The target is a BLUF domain-containing protein from Hyphomicrobiales, possibly just one domain of it: MDLIGLTYVSIRRHKPETDPLEELRRIHQQSVRNNPDLGVTGVLLCTKNHYIQFIEGKEQTTLDLFDKIQKDKAHYNVKLRRSSTLDERQFPDWSMNVVYIQSINQALYGYEDPTSDLNPYHLTSDVLFGLLSAGTKQTLCSQLRVA

The starting design is a 63-residue minibinder: MSKLTAERDEYGDYVLLNNGKVVATIQASGIKLSPEQEKRIIEFAIALYETMLKLRKLVEENQ

Predicted complex (target, then binder):
């Protein structure tokens, strides 16, 4: 049985009158219902403007799930950043761990600035995976290079 | 000095607070978690949030 992991980034499709957390609760509930039967585990990081997600499971099942994810209207510009064979699950305890980061700019600047969000399209696949696995491993900062 | 705390909100999710302000939300509505699972999911979210801060800083320093 081949275990694979997929990492993607996407742009969130904002709906003017929808609470972002209510949408994330829907996504989380669907994942909790469906992912155990599929044998899929993973993590979804949500920021104001982006999704960053890692999913893992049996190869064909995980690829089929990714095809469905690409068609979900909650986002667009879905870009697969990493596809790899895994020796072991990285998130074995979670059908999908969903984390929304509301306030990076508040911590850095003392106010929210929507134009200064971290852009995951400009990060390498190693950095993206290191970020998503931060709670399991401490690999992210060692992969950033200073010029 | 930042002080990260976690508490459960009215929807059953966990929120991380930095100096009393919500900085992250971990989806847990409708899920029964053991105390150990609760600790692990909160610790994961703290590590993720702190790593995002470090990454944001490093990106700015290299502009």
């Amino acid at each position: 049985m081949d275990l694979i992991g997929l990492t993607y980034v996407s742009i969130r499709r904002h709906k003017p009158e929808t609470d972002p957390l209510e949408e994330l609760r829907r996504i989380h509930q669907q994942s909790v219902r469906n992912n155990p039967d599929l044998g899929v585990t993973g993590v979804l990081l949500c920021t104001k403007n982006h999704y960053i997600q890692f999913i893992e499971g049996k190869e064909q099942t995980t690829l089929d799930l990714f095809d469905k994810i690409q068609k979900d209207k909650a986002h667009y510009n879905v870009k697969l950043r990493r596809s790899s064979t895994l020796d072991e699950r990285q998130f074995p305890d979670w059908s999908m761990n969903v984390v929304y980061i509301q306030s990076i700019n508040q911590a850095l600047y003392g106010y929210e600035d929507p134009t200064s969000d971290l852009n995951p399209y400009h990060l390498t696949s190693d950095v993206l995976f290191g970020l998503l696995s931060a709670g399991t491993k401490q690999t992210l900062c060692s992969q950033l290079r200073v010029a | 000095m930042s002080k990260l705390t976690a508490e459960r909100d009215e929807y059953g999710d966990y929120v991380l607070l930095n100096n009393g302000k919500v900085v992250a939300t971990i989806q847990a509505s409708g899920i029964k978690l053991s105390p150990e699972q609760e600790k692990r999911i909160i610790e994961f979210a703290i590590a993720l949030y702190e790593t995002m801060l470090k990454l944001r800083k490093l990106v700015e320093e290299n502009q």

The site centers on the target's strand from N97 to I101. The binder's third strand and the loop after it run alongside, pairing backbones with target V98, Y100, Q102 and S103. On one side, binder Q27 sits among target L24, R25 and H28. On the other, the binder's helix covers a largely hydrophobic surface running from target W94 past L131 to I104, L108 and L118. All structures and binding effects described here are computed, not measured. Each mutant is built on the running best, initially the starting design, and swaps always name binder residues.

In comparison to the running best, the binder carrying I41L/L53A shows no real change in predicted affinity. In the binder's helix, L41 keeps target W94 but loses N97, while A53 gives up target L108 and only grazes I104. These contacts seem dispensable, and neither swap is kept.

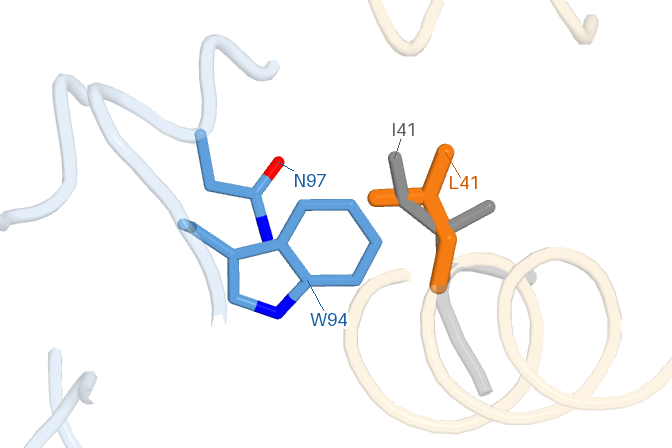
I41L beside target W94 and N97, with the old side chain in gray, the new one in orange and target residues in blue. Only one of the repeated predictions is pictured each time, with dashes for its possible hydrogen bonds; the discussion ignores those that don't recur across predictions.

The Q27E/K54M pair sharply reduces predicted affinity. Binder Q27 had touched target L24, R25, H28 and V98, whereas helix residue K54 had no consistent partner. The mutant cannot be placed reliably on the target, so there are no new contacts to read. A charge beside target L24 and V98 may be costly, but that is an inference. The pair is dropped.

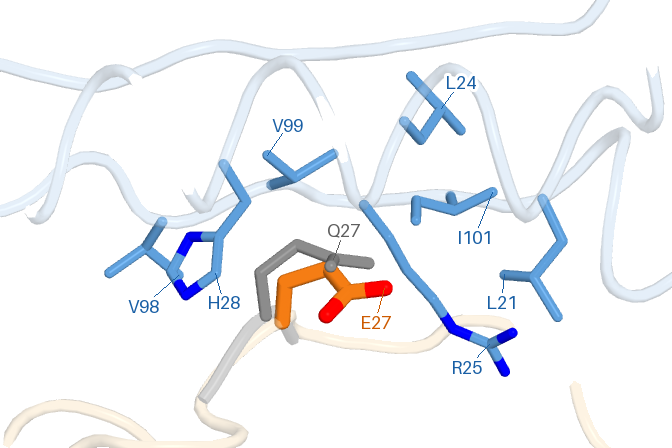
Q27E with target L24, R25, H28 and V98.

Adding Y11D/Q27S should make binding much weaker. In a binder loop, D11 adds a salt bridge to its existing contact with target R25. S27 hydrogen-bonds to target H28 but no longer reaches L24 or R25. The new polar contacts apparently do not make up for what is lost, and the starting design stays.

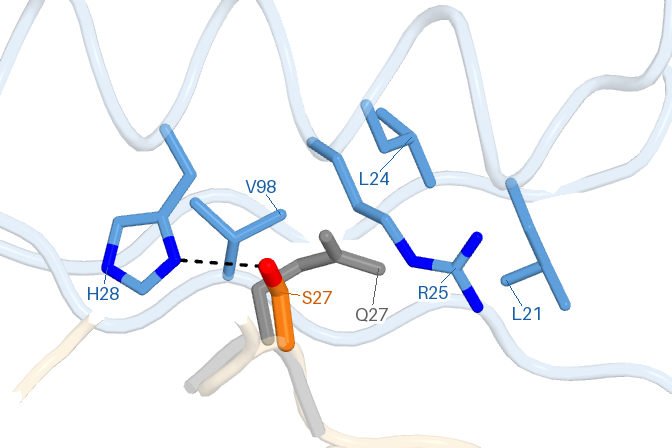
Q27S with target L24, R25, H28 and V98.

With Q27I/R40K, the binder is predicted to bind more readily. I27 gives up glutamine's hydrogen bond to the target R25 backbone, yet still touches L24, R25, H28 and V98 and pairs backbones with V98. In the helix, K40 preserves the salt bridge to target D93. A branched hydrocarbon plausibly suits the nook at 27, though neither swap is tested alone. This mutant becomes the running best.

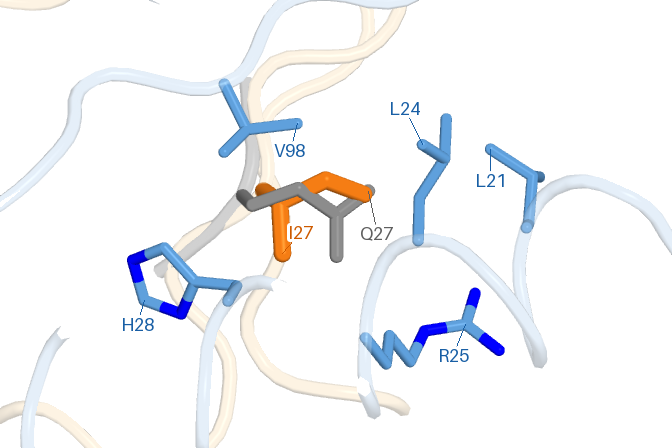
Q27I with target L24, R25, H28 and V98.

Against this new running best, I27N/E60L shows a large loss of predicted affinity. Like serine, N27 lets go of target L24 and R25, and binder A24 and T25 lose hydrogen bonds to target Q102. Late in the helix, E60 only brushed target Y109, and L60 finds no lasting partner. A short polar residue at 27 is the likelier culprit, and both swaps are discarded.

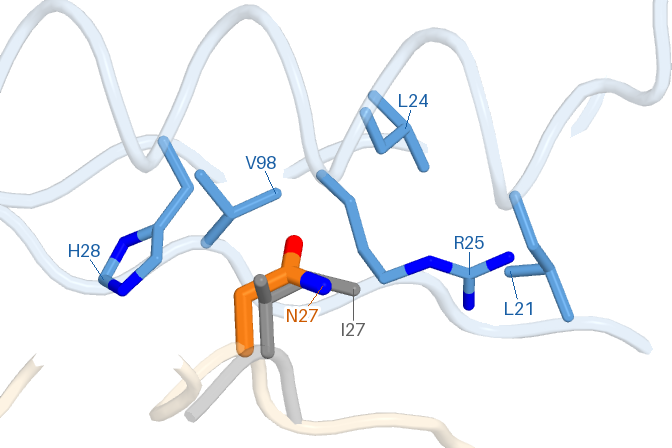
I27N with target L24, R25, H28 and V98.

The A24L substitution is about neutral for predicted affinity. On the binder's third strand, alanine touches target I101 and makes a backbone hydrogen bond to Q102. Leucine trades both for contact with target V99. The extra bulk brings no net benefit, so alanine stays.

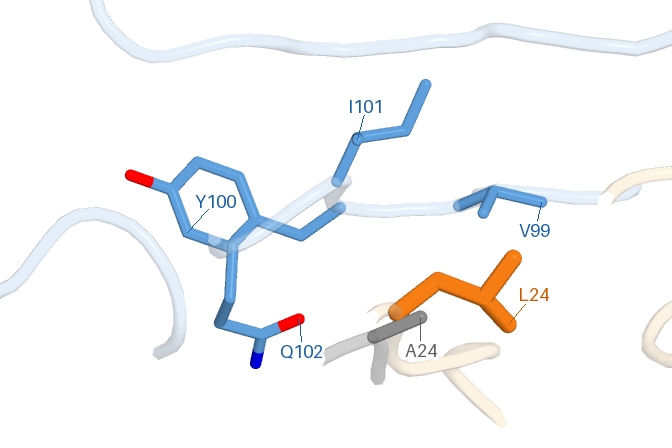
A24L with target V99, Y100, I101 and Q102.

Adding S29Y/R56L should leave binding much the same. Loop residue S29 hardly meets the target, while Y29 rests against its R25 and Q29. In the helix, L56 keeps target I104 and L118 but loses L108 and the hydrogen bond to S116. Gains and losses may cancel, and neither swap is carried forward.

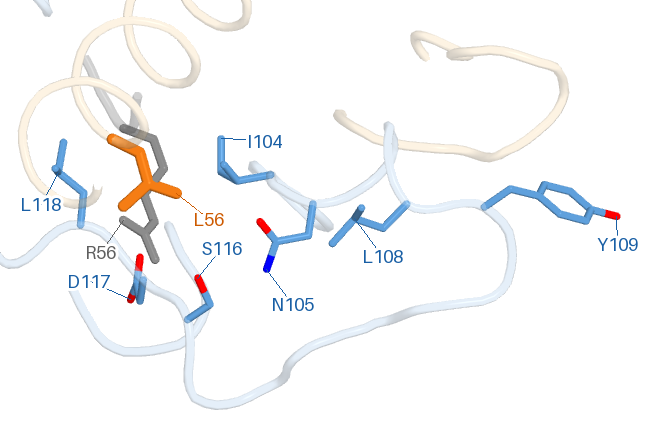
R56L with target I104, L108, S116 and L118.

Given I41L/M52R, the binder is expected to bind far less readily. L41 again keeps only target W94. Binder M52 had nestled among target L45, I101, I104 and L131, but R52 reaches only L108. The whole binder shifts, and its V23 loses backbone pairing with target Q102. Since I41L was tolerated earlier, the likely cause is a charge that this hydrophobic pocket cannot accommodate. The mutant is set aside.

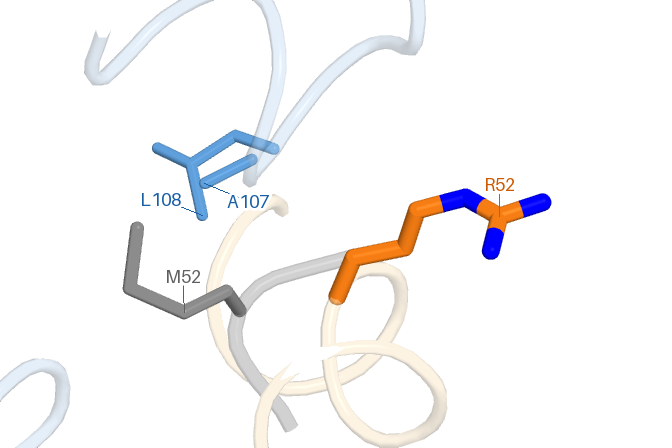
M52R with target A107 and L108, the old binder laid onto the new pose.

Compared with the running best, I31V/F44M shows little change in computed affinity. The smaller V31, in a binder loop, slips away from target H28 and V32. In the helix, M44 retains target N97 and G135 but loses V43, F91 and L132. Binder L48 picks up target L132 and G135, perhaps compensating. Neither swap is retained.

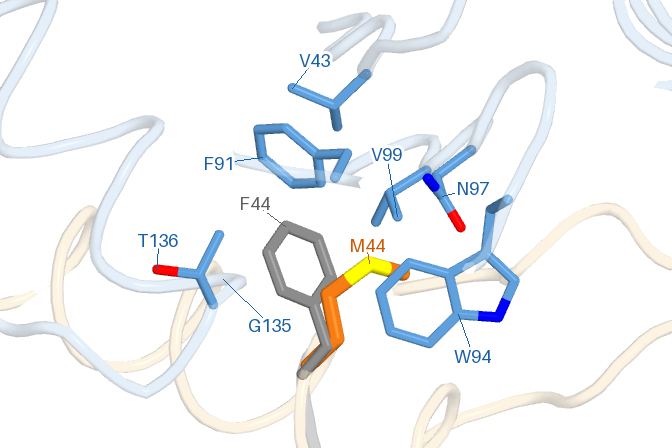
F44M with target V43, F91, N97 and G135.

The Y11R/I26M pair is also roughly neutral for predicted affinity. Binder R11 forms a salt bridge with target D19, but still lies against target R25, so repulsion may offset the attraction. Strand position 26 only skims the target with either side chain. The running best stands.

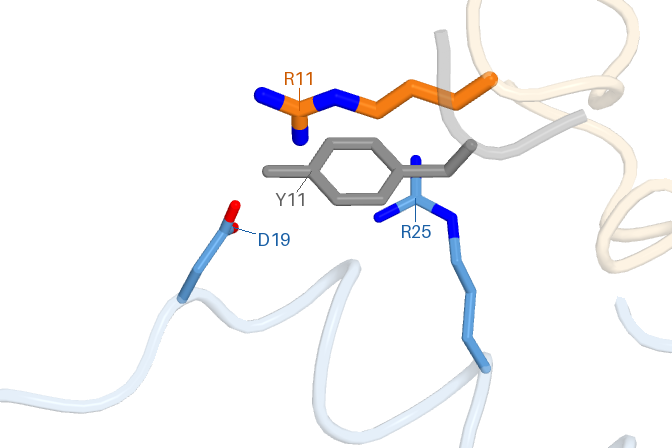
Y11R with target D19 and R25.

Adding D13E/L53W should weaken binding greatly. On the binder's second strand, E13 keeps the salt bridge to target R25. W53 leaves leucine's place against target I104, A107 and L108 for E112, D113 and P114, and binder A24 and T25 lose backbone hydrogen bonds to target Q102. Since alanine was tolerated at 53, excess bulk seems a better explanation than the loss of leucine's contacts. Both swaps are dropped.

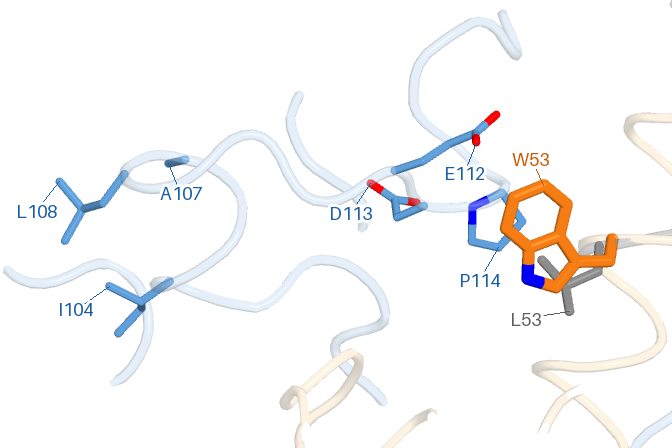
L53W with target I104, A107, L108 and E112 to P114.

With I41F/Y49H, the binder is predicted to bind much less readily. F41, like leucine, holds target W94 but not N97. Helix residue Y49 had lain against target I101 and I104 and hydrogen-bonded to the S103 backbone, whereas H49 merely grazes A107. Backbone hydrogen bonds to target Q102 go too, suggesting that the tyrosine helps seat the neighboring binder strand. The mutant is not kept.

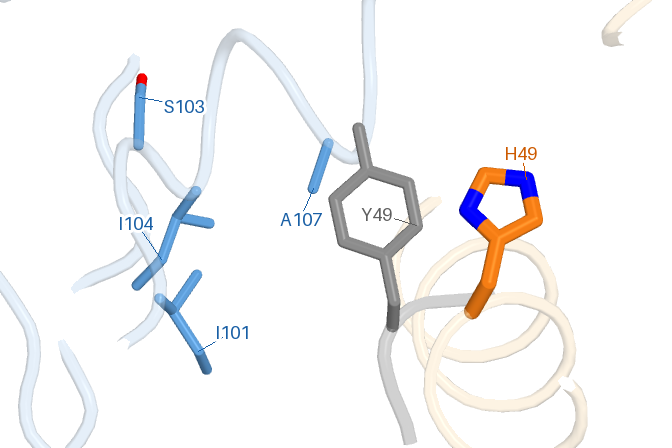
Y49H with target I101, S103, I104 and A107.

Relative to the running best, D13V/Y49K shows a steep drop in predicted affinity. Valine cannot make binder D13's salt bridge with target R25, and lysine puts a charge where tyrosine met target I101 and I104. No dependable model of the complex emerges, so either swap could be responsible. Neither is adopted.

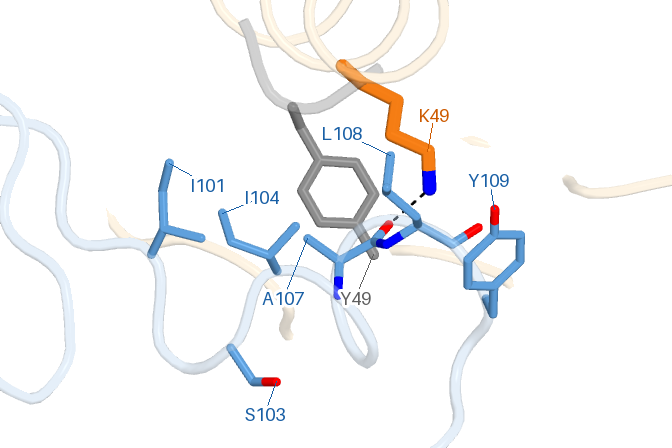
Y49K with target I101, S103 and I104.

The F44H substitution enhances predicted affinity. Histidine keeps phenylalanine's contact with target V43, gives up F91 and G135, and touches W94. It also hydrogen-bonds to target N97 and the L132 backbone. Methionine made no such bonds and brought no gain, so a ring with polar nitrogens seems to suit this partly polar pocket. Here one swap earns the credit, and H44 joins the running best.

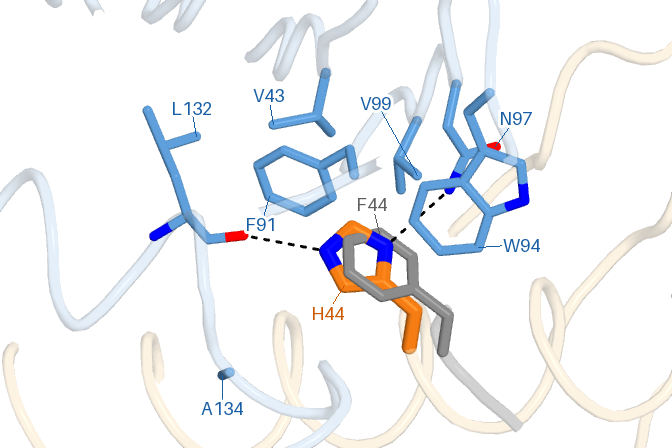
F44H with target V43, W94, N97 and L132.

Adding I27L/Y49S should make binding far weaker. L27 keeps target R25, H28 and V98 but loses L24, while S49 scarcely reaches target I101, on which the tyrosine rested. Farther along the helix, binder L53, R56 and E60 each lose a contact. This echoes the other replacements of Y49, although the leucine may contribute. The running best is unchanged.

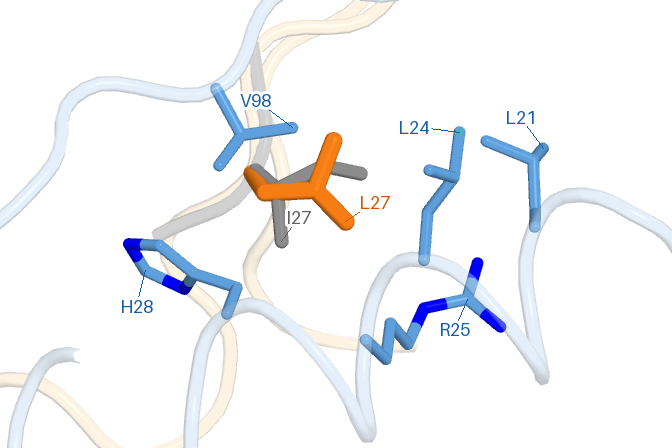
I27L with target L24, R25, H28 and V98.

Carrying N18M/R56Y, the binder is expected to bind more readily. On its second strand, M18 settles against target A107, which asparagine only brushed. Y56 keeps target I104 and L108, touches L118 and hydrogen-bonds to S116. Tyrosine offers a broad hydrophobic face with a polar tip, which leucine lacked, and that may suit this patch. The credit cannot be divided, and both swaps enter the running best.

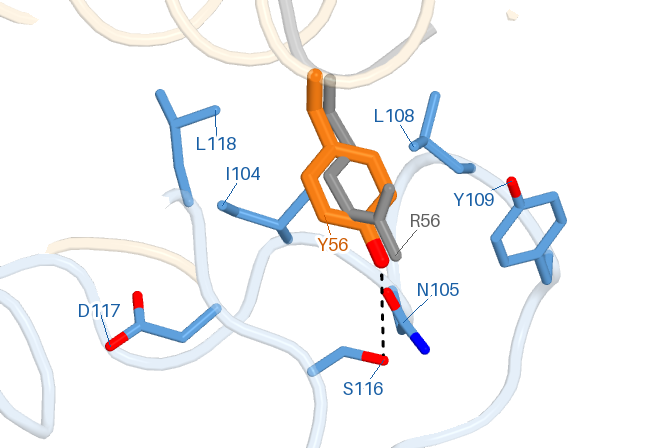
R56Y with target I104, L108, S116 and L118.

In comparison to the running best, M52L shows essentially unchanged predicted affinity. Leucine keeps target I101, I104 and L131, missing only L118. Taken with the arginine result, this suggests that the pocket needs hydrophobic filling more than methionine in particular. Methionine stays.

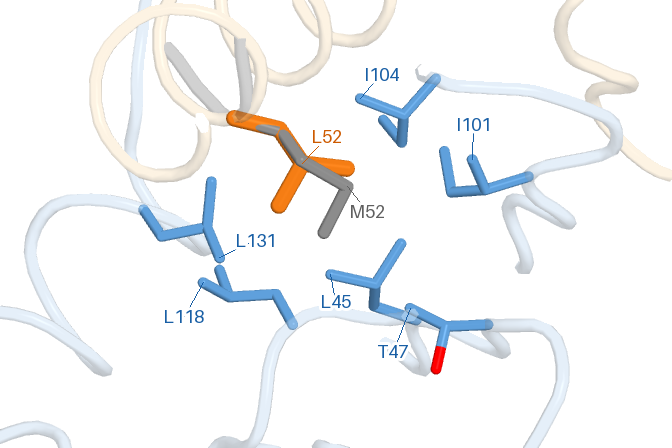
M52L with target I101, I104, L118 and L131.

The M18W/I27E pair reduces predicted affinity. W18 touches target Q106 as well as A107, and E27 keeps all of isoleucine's partners. Binder A24 loses its hydrogen bond to target Q102, and binder M52 loses target I101. The contacts at the swapped positions do not explain the decline, though partly burying a carboxylate would carry a cost. Neither swap is kept.

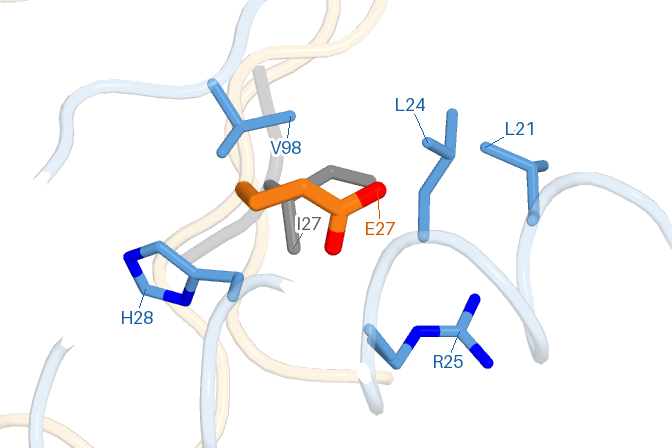
I27E with target L24, R25, H28 and V98.

The overall best design carries N18M/Q27I/R40K/F44H/R56Y. Its interface is modelled with confidence, and it is predicted to bind far better than the start.

Its sequence is: MSKLTAERDEYGDYVLLMNGKVVATIIASGIKLSPEQEKKIIEHAIALYETMLKLYKLVEENQ

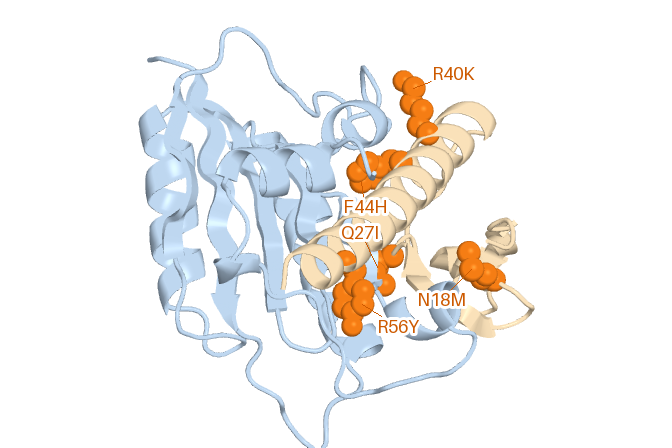
The final complex, with the target in pale blue, the binder in pale orange and the side chains that differ from the start as orange spheres.

For this target, the predictions favor a binder that preserves backbone pairing from positions 23, 25 and 27 to the target's V98 to S103 stretch. At binder position 27 they favor isoleucine, reaching target L24 as well as R25, H28 and V98. Along the helix, they favor histidine at 44 for its hydrogen bonds to target N97 and L132, tyrosine at 49 against target I101 and S103, and methionine or leucine at 52 between target I101, I104 and L131. Tyrosine at 56, spanning target I104, L108, L118 and S116, is favored together with methionine at 18 on target A107. The best design also retains salt bridges from binder D13 to target R25 and from binder K40 to target D93.

The predictions argue against a charge at binder position 52, acidic or short polar residues at 27, a very bulky residue at 53 and the loss of tyrosine at 49, though each warning comes from paired swaps. The changes tried at binder positions 11, 24, 29 and 31 bring no predicted gain, even when they add a contact or a salt bridge.